An exposed β-strand edge poses a double chemical problem: its backbone needs hydrogen-bond partners, and the nonpolar side chains beside it need shelter from water. The target here, a bacterial YbgC/YbaW family acyl-CoA thioester hydrolase, presents such an edge next to a helix. All structures and binding outcomes described here are computed, not measured.

Target sequence: MLEMQIQPRFQETDALGHINNTVPAVWFESARDPLFRIFSPDLDVHNWHLIIAGYTVQFKRELFYGQSVTIKTGVRRIGSSSFTIWQEAWQQGELAVTGETTLIHFDYRARQSIPLSETHREGLRAWLIES

Starting minibinder, 72 residues long: SLKEEYEIEVDVRGETVTARGKLESRDEESIRYRFVYSVDGVEGFITLSIPNSQSDPEDVIRKVRKLILLSQ

A model of the two together, with the target as the first chain:
């Protein structure tokens, strides 16, 4: 899985030192960029052919200021026109938040899904999580 | 107090989007909701599981709104 180290910001914490509950979603979004480059190498929104069809998010533990967070990102499933990204947020060796994001290869102008190309599938397969 | 159903409004690019959610399951450790919504005719879903100790109604609303906005 791809790993990204995050240092929580003081402005992201409450008075008890807990990270605000909406912050991990932002970290997960940033951590997906390497996968999005498979579809748009320069992250150009005019060539953006992906939509998010859904999220599953599980909050397990609080996250704290003052210690790094490791975001792990991988591909869980590759479909015909869709794929699923799996993400984990770890702190001090404990799993705190999990996320699963379903993305669809999509033409916004035609308002239709588009099959994943062989190039897309090969790029995604490099991050495929062994079950 | 937590509800069995939610109707959550969020502004997406000047348009009001309504997410409708239902309690999907609850056990001794956590509570799970499933929300559905549509933006510009494209349907989406959110499944949210949180510890019972964090199951404040306003927190559910904030999380759902954030996830919808991040999907756009």
């Amino acid at each position: 899985m791809l790993e990204m180290q995050i240092q929580p910001r003081f402005q992201e914490t409450d008075a008890l030192g807990h990270i605000n509950n909406t912050v991990p979603a932002v970290w997960f979004e940033s951590a997906r960029d390497p996968l999005f480059r498979i579809f748009s190498p320069d992250l150009d929104v005019h060539n953006w052919h992906l939509i998010i069809a859904g999220y599953t998010v599980q909050f397990k533990r609080e996250l704290f200021y003052g210690q790094s967070v490791t975001i792990k990102t991988g591909v869980r499933r590759i479909g015909s026109s869709s794929f699923t990204i799996w993400q984990e947020a770890w702190q001090q060796g404990e799993l705190a938040v999990t996320g699963e994001t379903t993305l669809i290869h999509f033409d916004y102008r035609a308002r239709q899904s588009i099959p994943l190309s062989e190039t897309h599938r090969e790029g995604l397969r490099a991050w495929l999580i062994e079950s | 107090s937590l509800k069995e159903e939610y109707e959550i409004e969020v502004d997406v690019r000047g348009e009001t989007v309504t997410a409708r959610g239902k309690l999907e399951s609850r056990d001794e450790e956590s509570i799970r909701y499933r929300f559905v919504y549509s933006v510009d005719g494209v349907e989406g879903f959110i499944t949210l599981s949180i510890p019972n100790s964090q199951s404040d109604p306003e927190d559910v609303i904030r999380k759902v709104r954030k996830l919808i906005l991040l999907s756009q």

The binder's fourth strand pairs with that edge, with Phe45, Thr47 and Ser49 forming backbone hydrogen bonds to target Ala53, Tyr55, Val57 and Phe59. The binder's helix lays Lys63, Lys66, Leu67, Leu70 and Ser71 across the neighboring surface. Each candidate is built on the best design so far, the current lead, and compared with it.

The first candidate combines Phe45Leu with Lys63Ile, and the modelled interaction gets much stronger. Leu45 keeps the strand pairing but gives up the ring's contact with target Ala53 and Gly54. Ile63 meets target Asn21 and Phe59 as lysine did, and a branched hydrocarbon plausibly suits that aromatic neighbor better than a flexible, charged chain. Their effects are not separated here, and both substitutions enter the current lead.

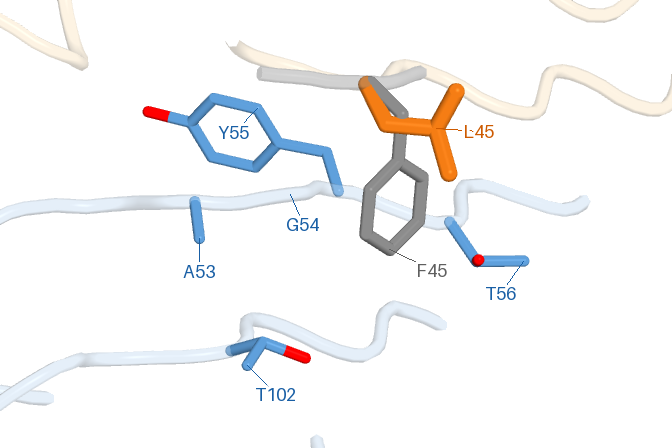
Phe45Leu beside target Ala53, Gly54 and Tyr55, with the old side chain gray, the new one orange and target residues blue. The close-ups each come from a single predicted structure, whose polar contacts are dashed; some don't hold up in repeat predictions, and the text doesn't count them.

Arg32Leu with Leu48Tyr is less likely to bind, by the model. Position 32, on the third strand, loses its glancing contact with target Thr56, while Tyr48 reaches target Val57 as well as Phe59. Packing also increases elsewhere, so the contacts do not explain the decline.

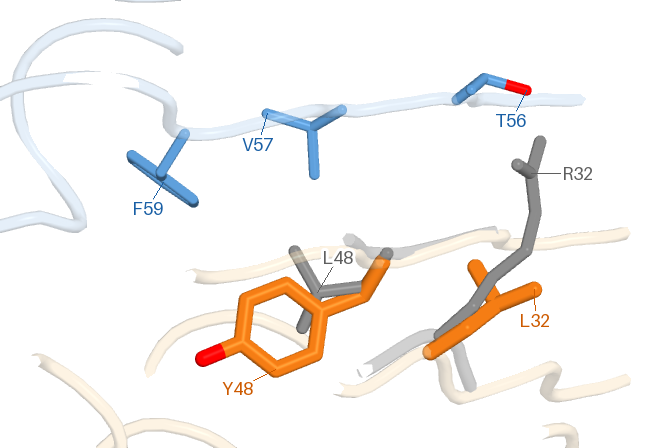
Leu48Tyr and Arg32Leu with target Thr56, Val57 and Phe59.

Two helix substitutions, Ile63Leu and Leu70Tyr, weaken the modelled interaction sharply. Leu63 retains target Phe59 but loses Asn21, and Tyr70 trades target Val26 for Glu29 while staying on Ala25. Binder Leu48 also parts from Phe59, and binder Asp59 loses its hydrogen bond to Asn21. The new shapes may seat the helix less snugly.

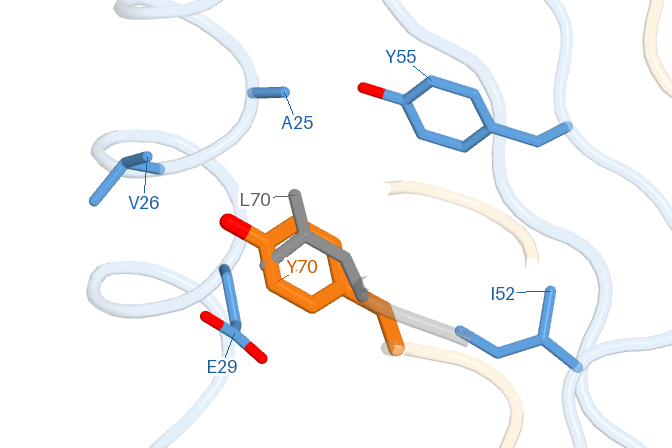
Leu70Tyr among target Ala25, Val26, Glu29, Ile52 and Tyr55.

With Ile46Pro and Ile63Glu, the candidate is far less likely to bind, by the model. The isoleucines had rested against target Tyr55 and against Asn21 and Phe59, respectively; now the binder cannot be placed reliably at all. Proline lacks a backbone NH and could distort the pairing strand, while glutamate would bring a charge up to a nonpolar ring.

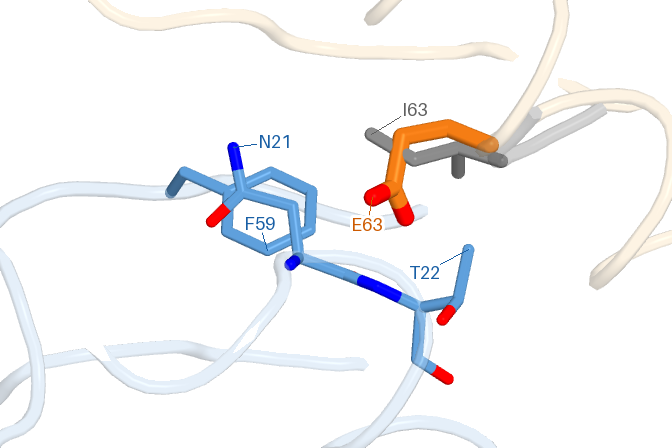
Ile63Glu laid onto the current lead's pose, near target Asn21, Thr22 and Phe59.

Thr47Asp and Ser49Gln leave the modelled interaction about the same. Both positions keep their backbone pairing and still lie against target Thr56 and Gln58, respectively. Elsewhere, a hydrogen bond to target Glu62 appears and the one to Asn21 goes. Pairing through the main chain probably allows some freedom of side chain. Neither substitution is kept.

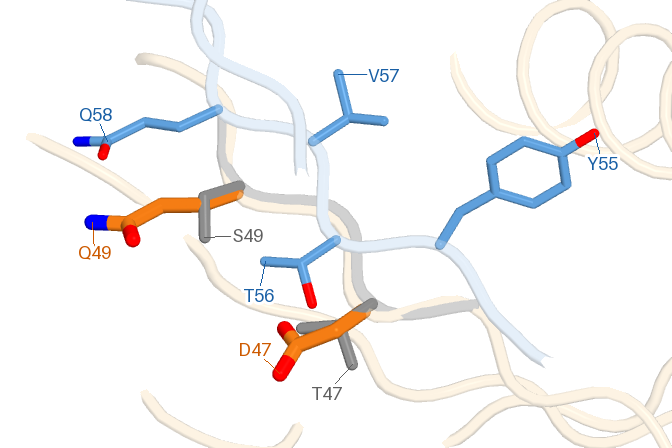
Thr47Asp and Ser49Gln along target Tyr55, Thr56, Val57 and Gln58.

Pairing Glu43Leu with Leu67Met makes little difference to predicted binding. Position 43 only grazes target Ala53 either way. Met67 preserves leucine's contacts with target Tyr55 and Val57 and adds Thr56, although the binder's backbone at 67 and 71 stops hydrogen bonding to Tyr55. A flexible nonpolar chain seems an adequate stand-in, but the current lead stays.

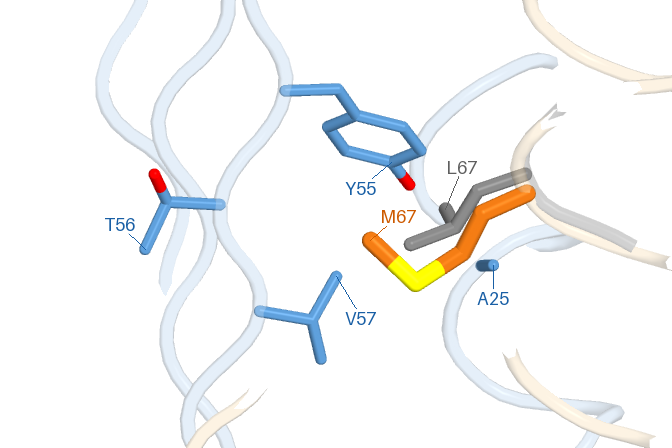
Leu67Met with target Ala25, Tyr55, Thr56 and Val57.

When Thr47Asn accompanies Leu67Tyr, the modelled interaction gets weaker. Asn47 adds a hydrogen bond to target Thr56, and Tyr67 extends to target Ala25 while losing its backbone hydrogen bond to Tyr55. Added contacts need not mean a better fit: the rigid ring may crowd the space between the target's helix and strand.

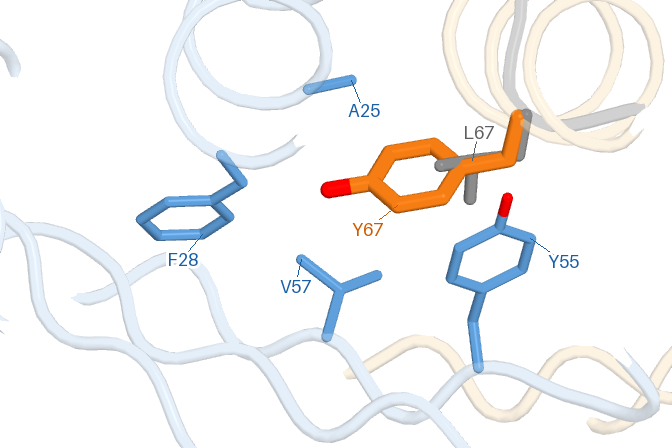
Leu67Tyr amid target Ala25, Phe28, Tyr55 and Val57.

A candidate carrying Val42Gln and Asp59Gln is about as likely to bind as the current lead, by the model. Val42 only brushes target Ile51 and Arg111, whereas Gln42 settles against target Phe106. On the binder's helix, Gln59 preserves the hydrogen bond to target Asn21, suggesting that a negative charge is unnecessary there. Neither change is adopted.

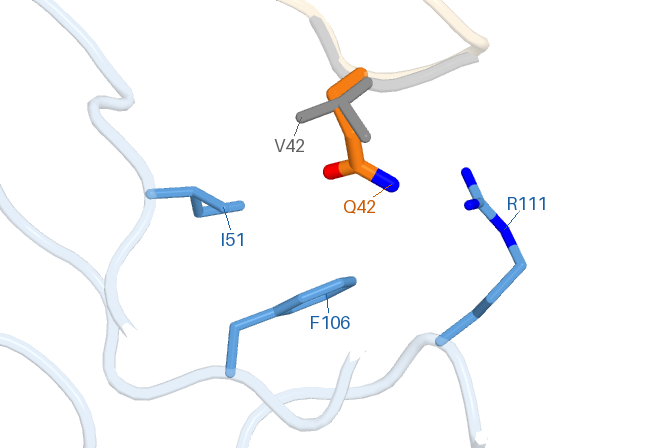
Val42Gln near target Ile51, Phe106 and Arg111.

Thr47Tyr plus Leu67Ile brings no real change in the modelled interaction. Tyr47 holds the same backbone bonds and the contact with target Thr56. Ile67 still touches target Tyr55 but no longer Val57, and the helix's hydrogen bonds to Tyr55 and Asn21 disappear. Either those losses matter little or the larger residue at 47 offsets them. The current lead stands.

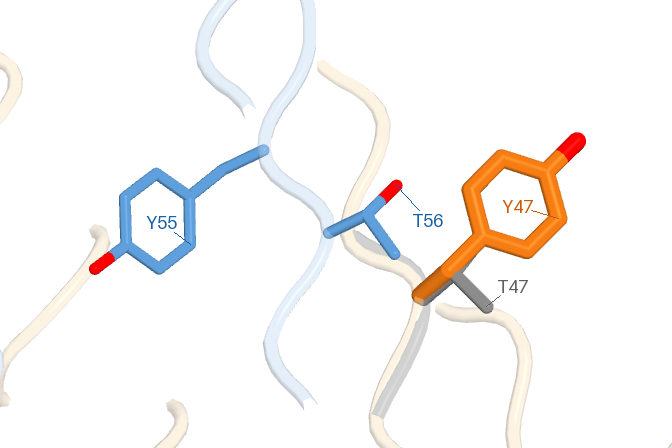
Thr47Tyr beside target Tyr55 and Thr56.

Gly41Trp together with Leu67Met weakens the modelled interaction. Where glycine scarcely reached target Arg111, Trp41 lies against Phe106, Tyr108 and Arg111, but binder Asp40 loses its backbone hydrogen bond to that arginine. Met67 again covers target Tyr55 and Val57 without the helix's backbone bonds to Tyr55. Since methionine was tolerated earlier, suspicion falls on tryptophan, which may strain the loop.

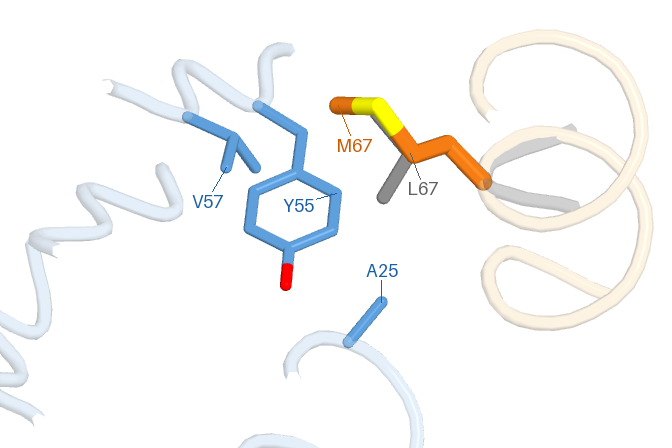
Leu67Met against target Ala25, Tyr55 and Val57.

With Gly41Ser and Asp59Met, predicted binding holds level. Ser41 makes no lasting contact with the target, and Met59 replaces the hydrogen bond to target Asn21 with packing against Asn21 and Phe59. That bond appears replaceable, though the exchange earns no place in the current lead.

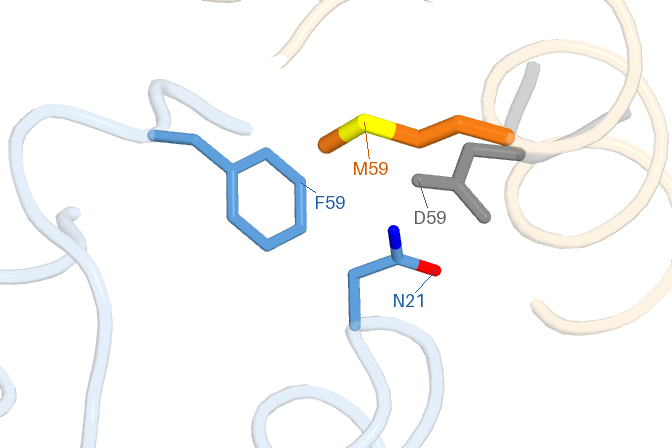
Asp59Met next to target Asn21 and Phe59.

Lys66Gln and Leu67Phe make the modelled interaction much weaker. Lysine's long chain spans target Thr22 and Val26, while glutamine reaches only Thr22. Phe67, like tyrosine before it, adds target Ala25, and the backbone bonds from binder 67 and 71 to target Tyr55 vanish. An aromatic ring again looks too bulky here, although the loss at 66 may contribute.

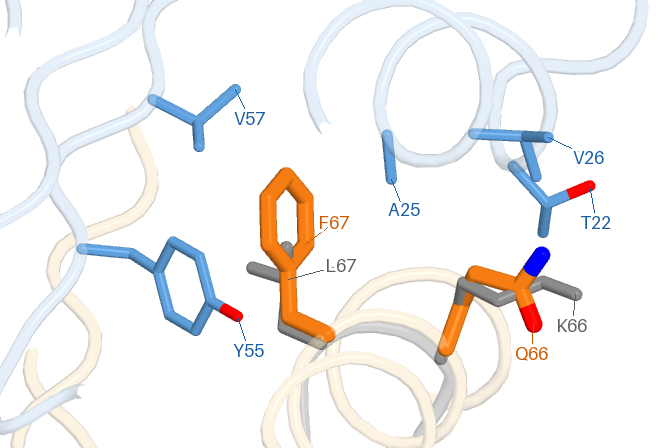
Leu67Phe and Lys66Gln with target Thr22, Ala25, Val26, Tyr55 and Val57.

Leu45Phe and Thr47Met make the modelled interaction stronger. The restored phenylalanine lies over target Ala53, Gly54 and Tyr55, where leucine supplied only backbone pairing. Glycine has no side chain, so it plausibly leaves a flat spot for a ring to cover. Met47 keeps threonine's backbone bonds and its contact with target Thr56, and offers more nonpolar surface. Either could be responsible, and both join the current lead.

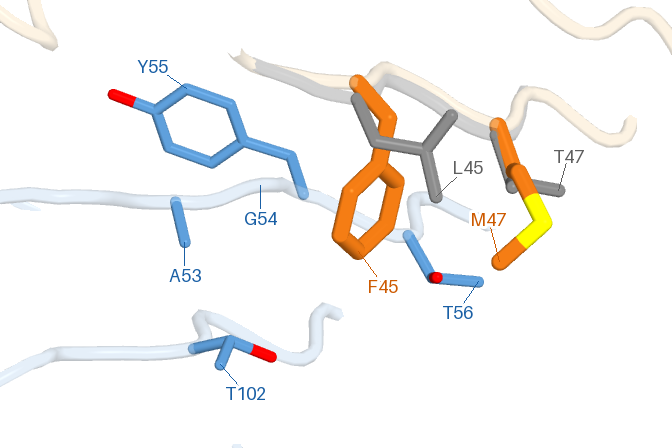
Leu45Phe and Thr47Met with target Ala53, Gly54, Tyr55, Thr56 and Thr102.

The candidate with Phe45His and Leu70Ala is far less likely to bind, by the model. His45 maintains the strand pairing, but its smaller, more polar ring loses phenylalanine's packing. Ala70 falls short of target Ala25 and Val26, and binder Lys66 leaves target Thr22. Removing nonpolar cover from both strand and helix is the likely cost.

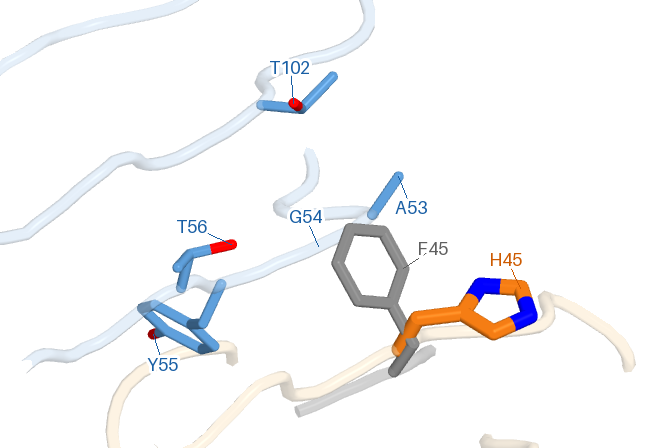
Phe45His near target Ala53, Gly54, Tyr55 and Thr102.

After Asp40Glu and Leu70Ile, the modelled interaction is weaker. Glu40 keeps the backbone bond to target Arg111, and Ile70 retains target Ala25 and Val26 while adding Glu29. However, binder Leu48 loses target Val57, and the helix loses its backbone bonds to Tyr55. Isoleucine branches closer to the backbone than leucine, which may shift how the helix sits.

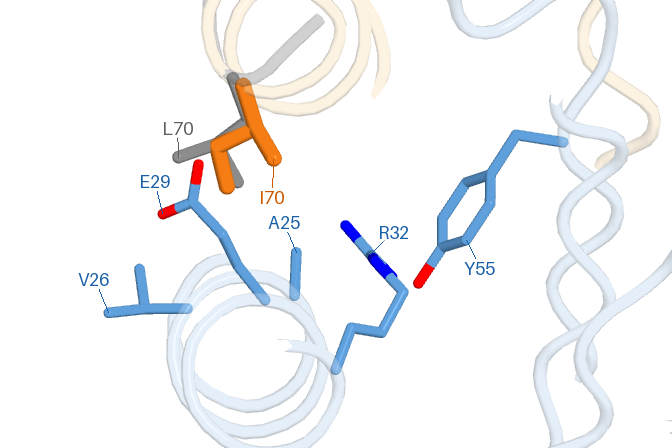
Leu70Ile among target Ala25, Val26, Glu29, Arg32 and Tyr55.

Ile63Thr with Leu70Gly lowers the predicted likelihood of binding. Thr63 stays on target Phe59 but loses Asn21, and Gly70 gives up target Ala25 and Val26, leaving only faint contacts nearby. Both remove hydrocarbon from the helix face, and glycine may also loosen the helix itself.

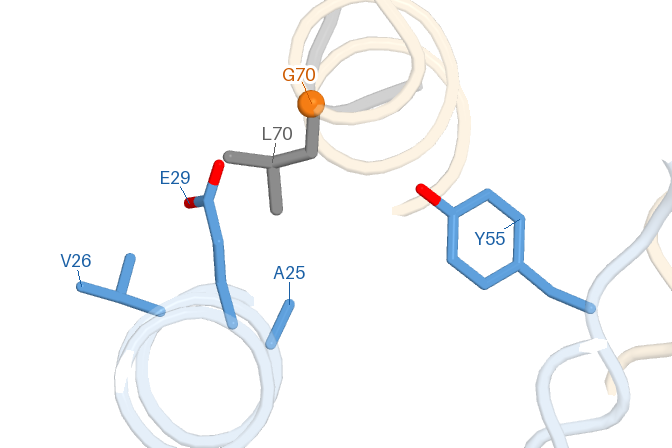
Leu70Gly with target Ala25, Val26, Glu29 and Tyr55.

Phe45Trp and Ser71Phe leave the modelled interaction essentially unchanged. Trp45 covers the same target residues as phenylalanine and adds a hydrogen bond to the backbone of Ala53. Phe71 meets target Ile52 and Tyr55 as serine did, but the helix's backbone bonds to Tyr55 are lost. Gains and losses may cancel, and neither substitution is retained.

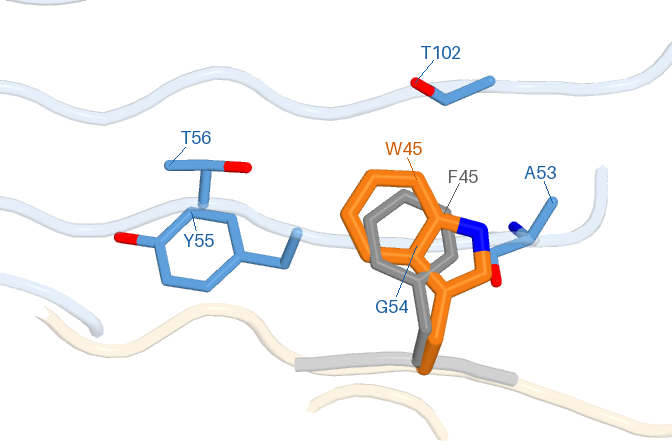
Phe45Trp beside target Ala53, Gly54, Tyr55 and Thr102.

The best design overall is the candidate made by Leu45Phe and Thr47Met. Because position 45 has returned to phenylalanine, it differs from the start only by Thr47Met and Lys63Ile. Its interface is confidently predicted, and it is far more likely to bind than the starting design, by the model.

Final sequence: SLKEEYEIEVDVRGETVTARGKLESRDEESIRYRFVYSVDGVEGFIMLSIPNSQSDPEDVIRIVRKLILLSQ

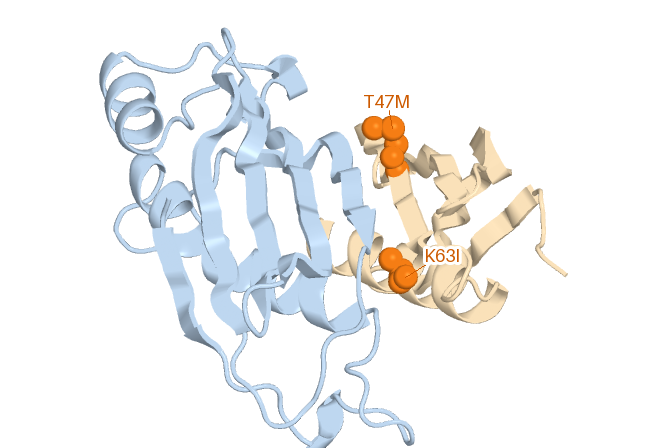
The final complex, with the target pale blue, the binder pale orange and the side chains from Thr47Met and Lys63Ile as orange spheres.

Against this target, the predictions favor a binder strand that pairs through positions 45, 47 and 49 with the edge running from Ala53 to Phe59. Position 45 suits a large hydrophobic ring over target Gly54: phenylalanine appears in the best design, tryptophan seems tolerated, and leucine and histidine lose that packing. Position 47 keeps its pairing with every side chain tried, with methionine in the favored combination.

On the binder's helix, the predictions favor medium-sized aliphatic residues of particular shapes: isoleucine at 63 against target Asn21 and Phe59, leucine at 67 against Tyr55 and Val57, and leucine at 70 against Ala25 and Val26. Methionine and isoleucine appear acceptable at 67, whereas every candidate that replaces Ile63 or Leu70 fares worse. Binder Lys66 extends the cover to target Thr22 and Val26, while the hydrogen bond from binder Asp59 looks dispensable.

Because the substitutions come in pairs, these individual preferences remain inferences. Within that limit, the predictions argue against proline in the pairing strand, tryptophan at 41, charged or polar residues at 63, aromatic rings at 67, and shrinking or reshaping the leucine at 70. They favor intact backbone pairing with closely fitted nonpolar side chains beside it.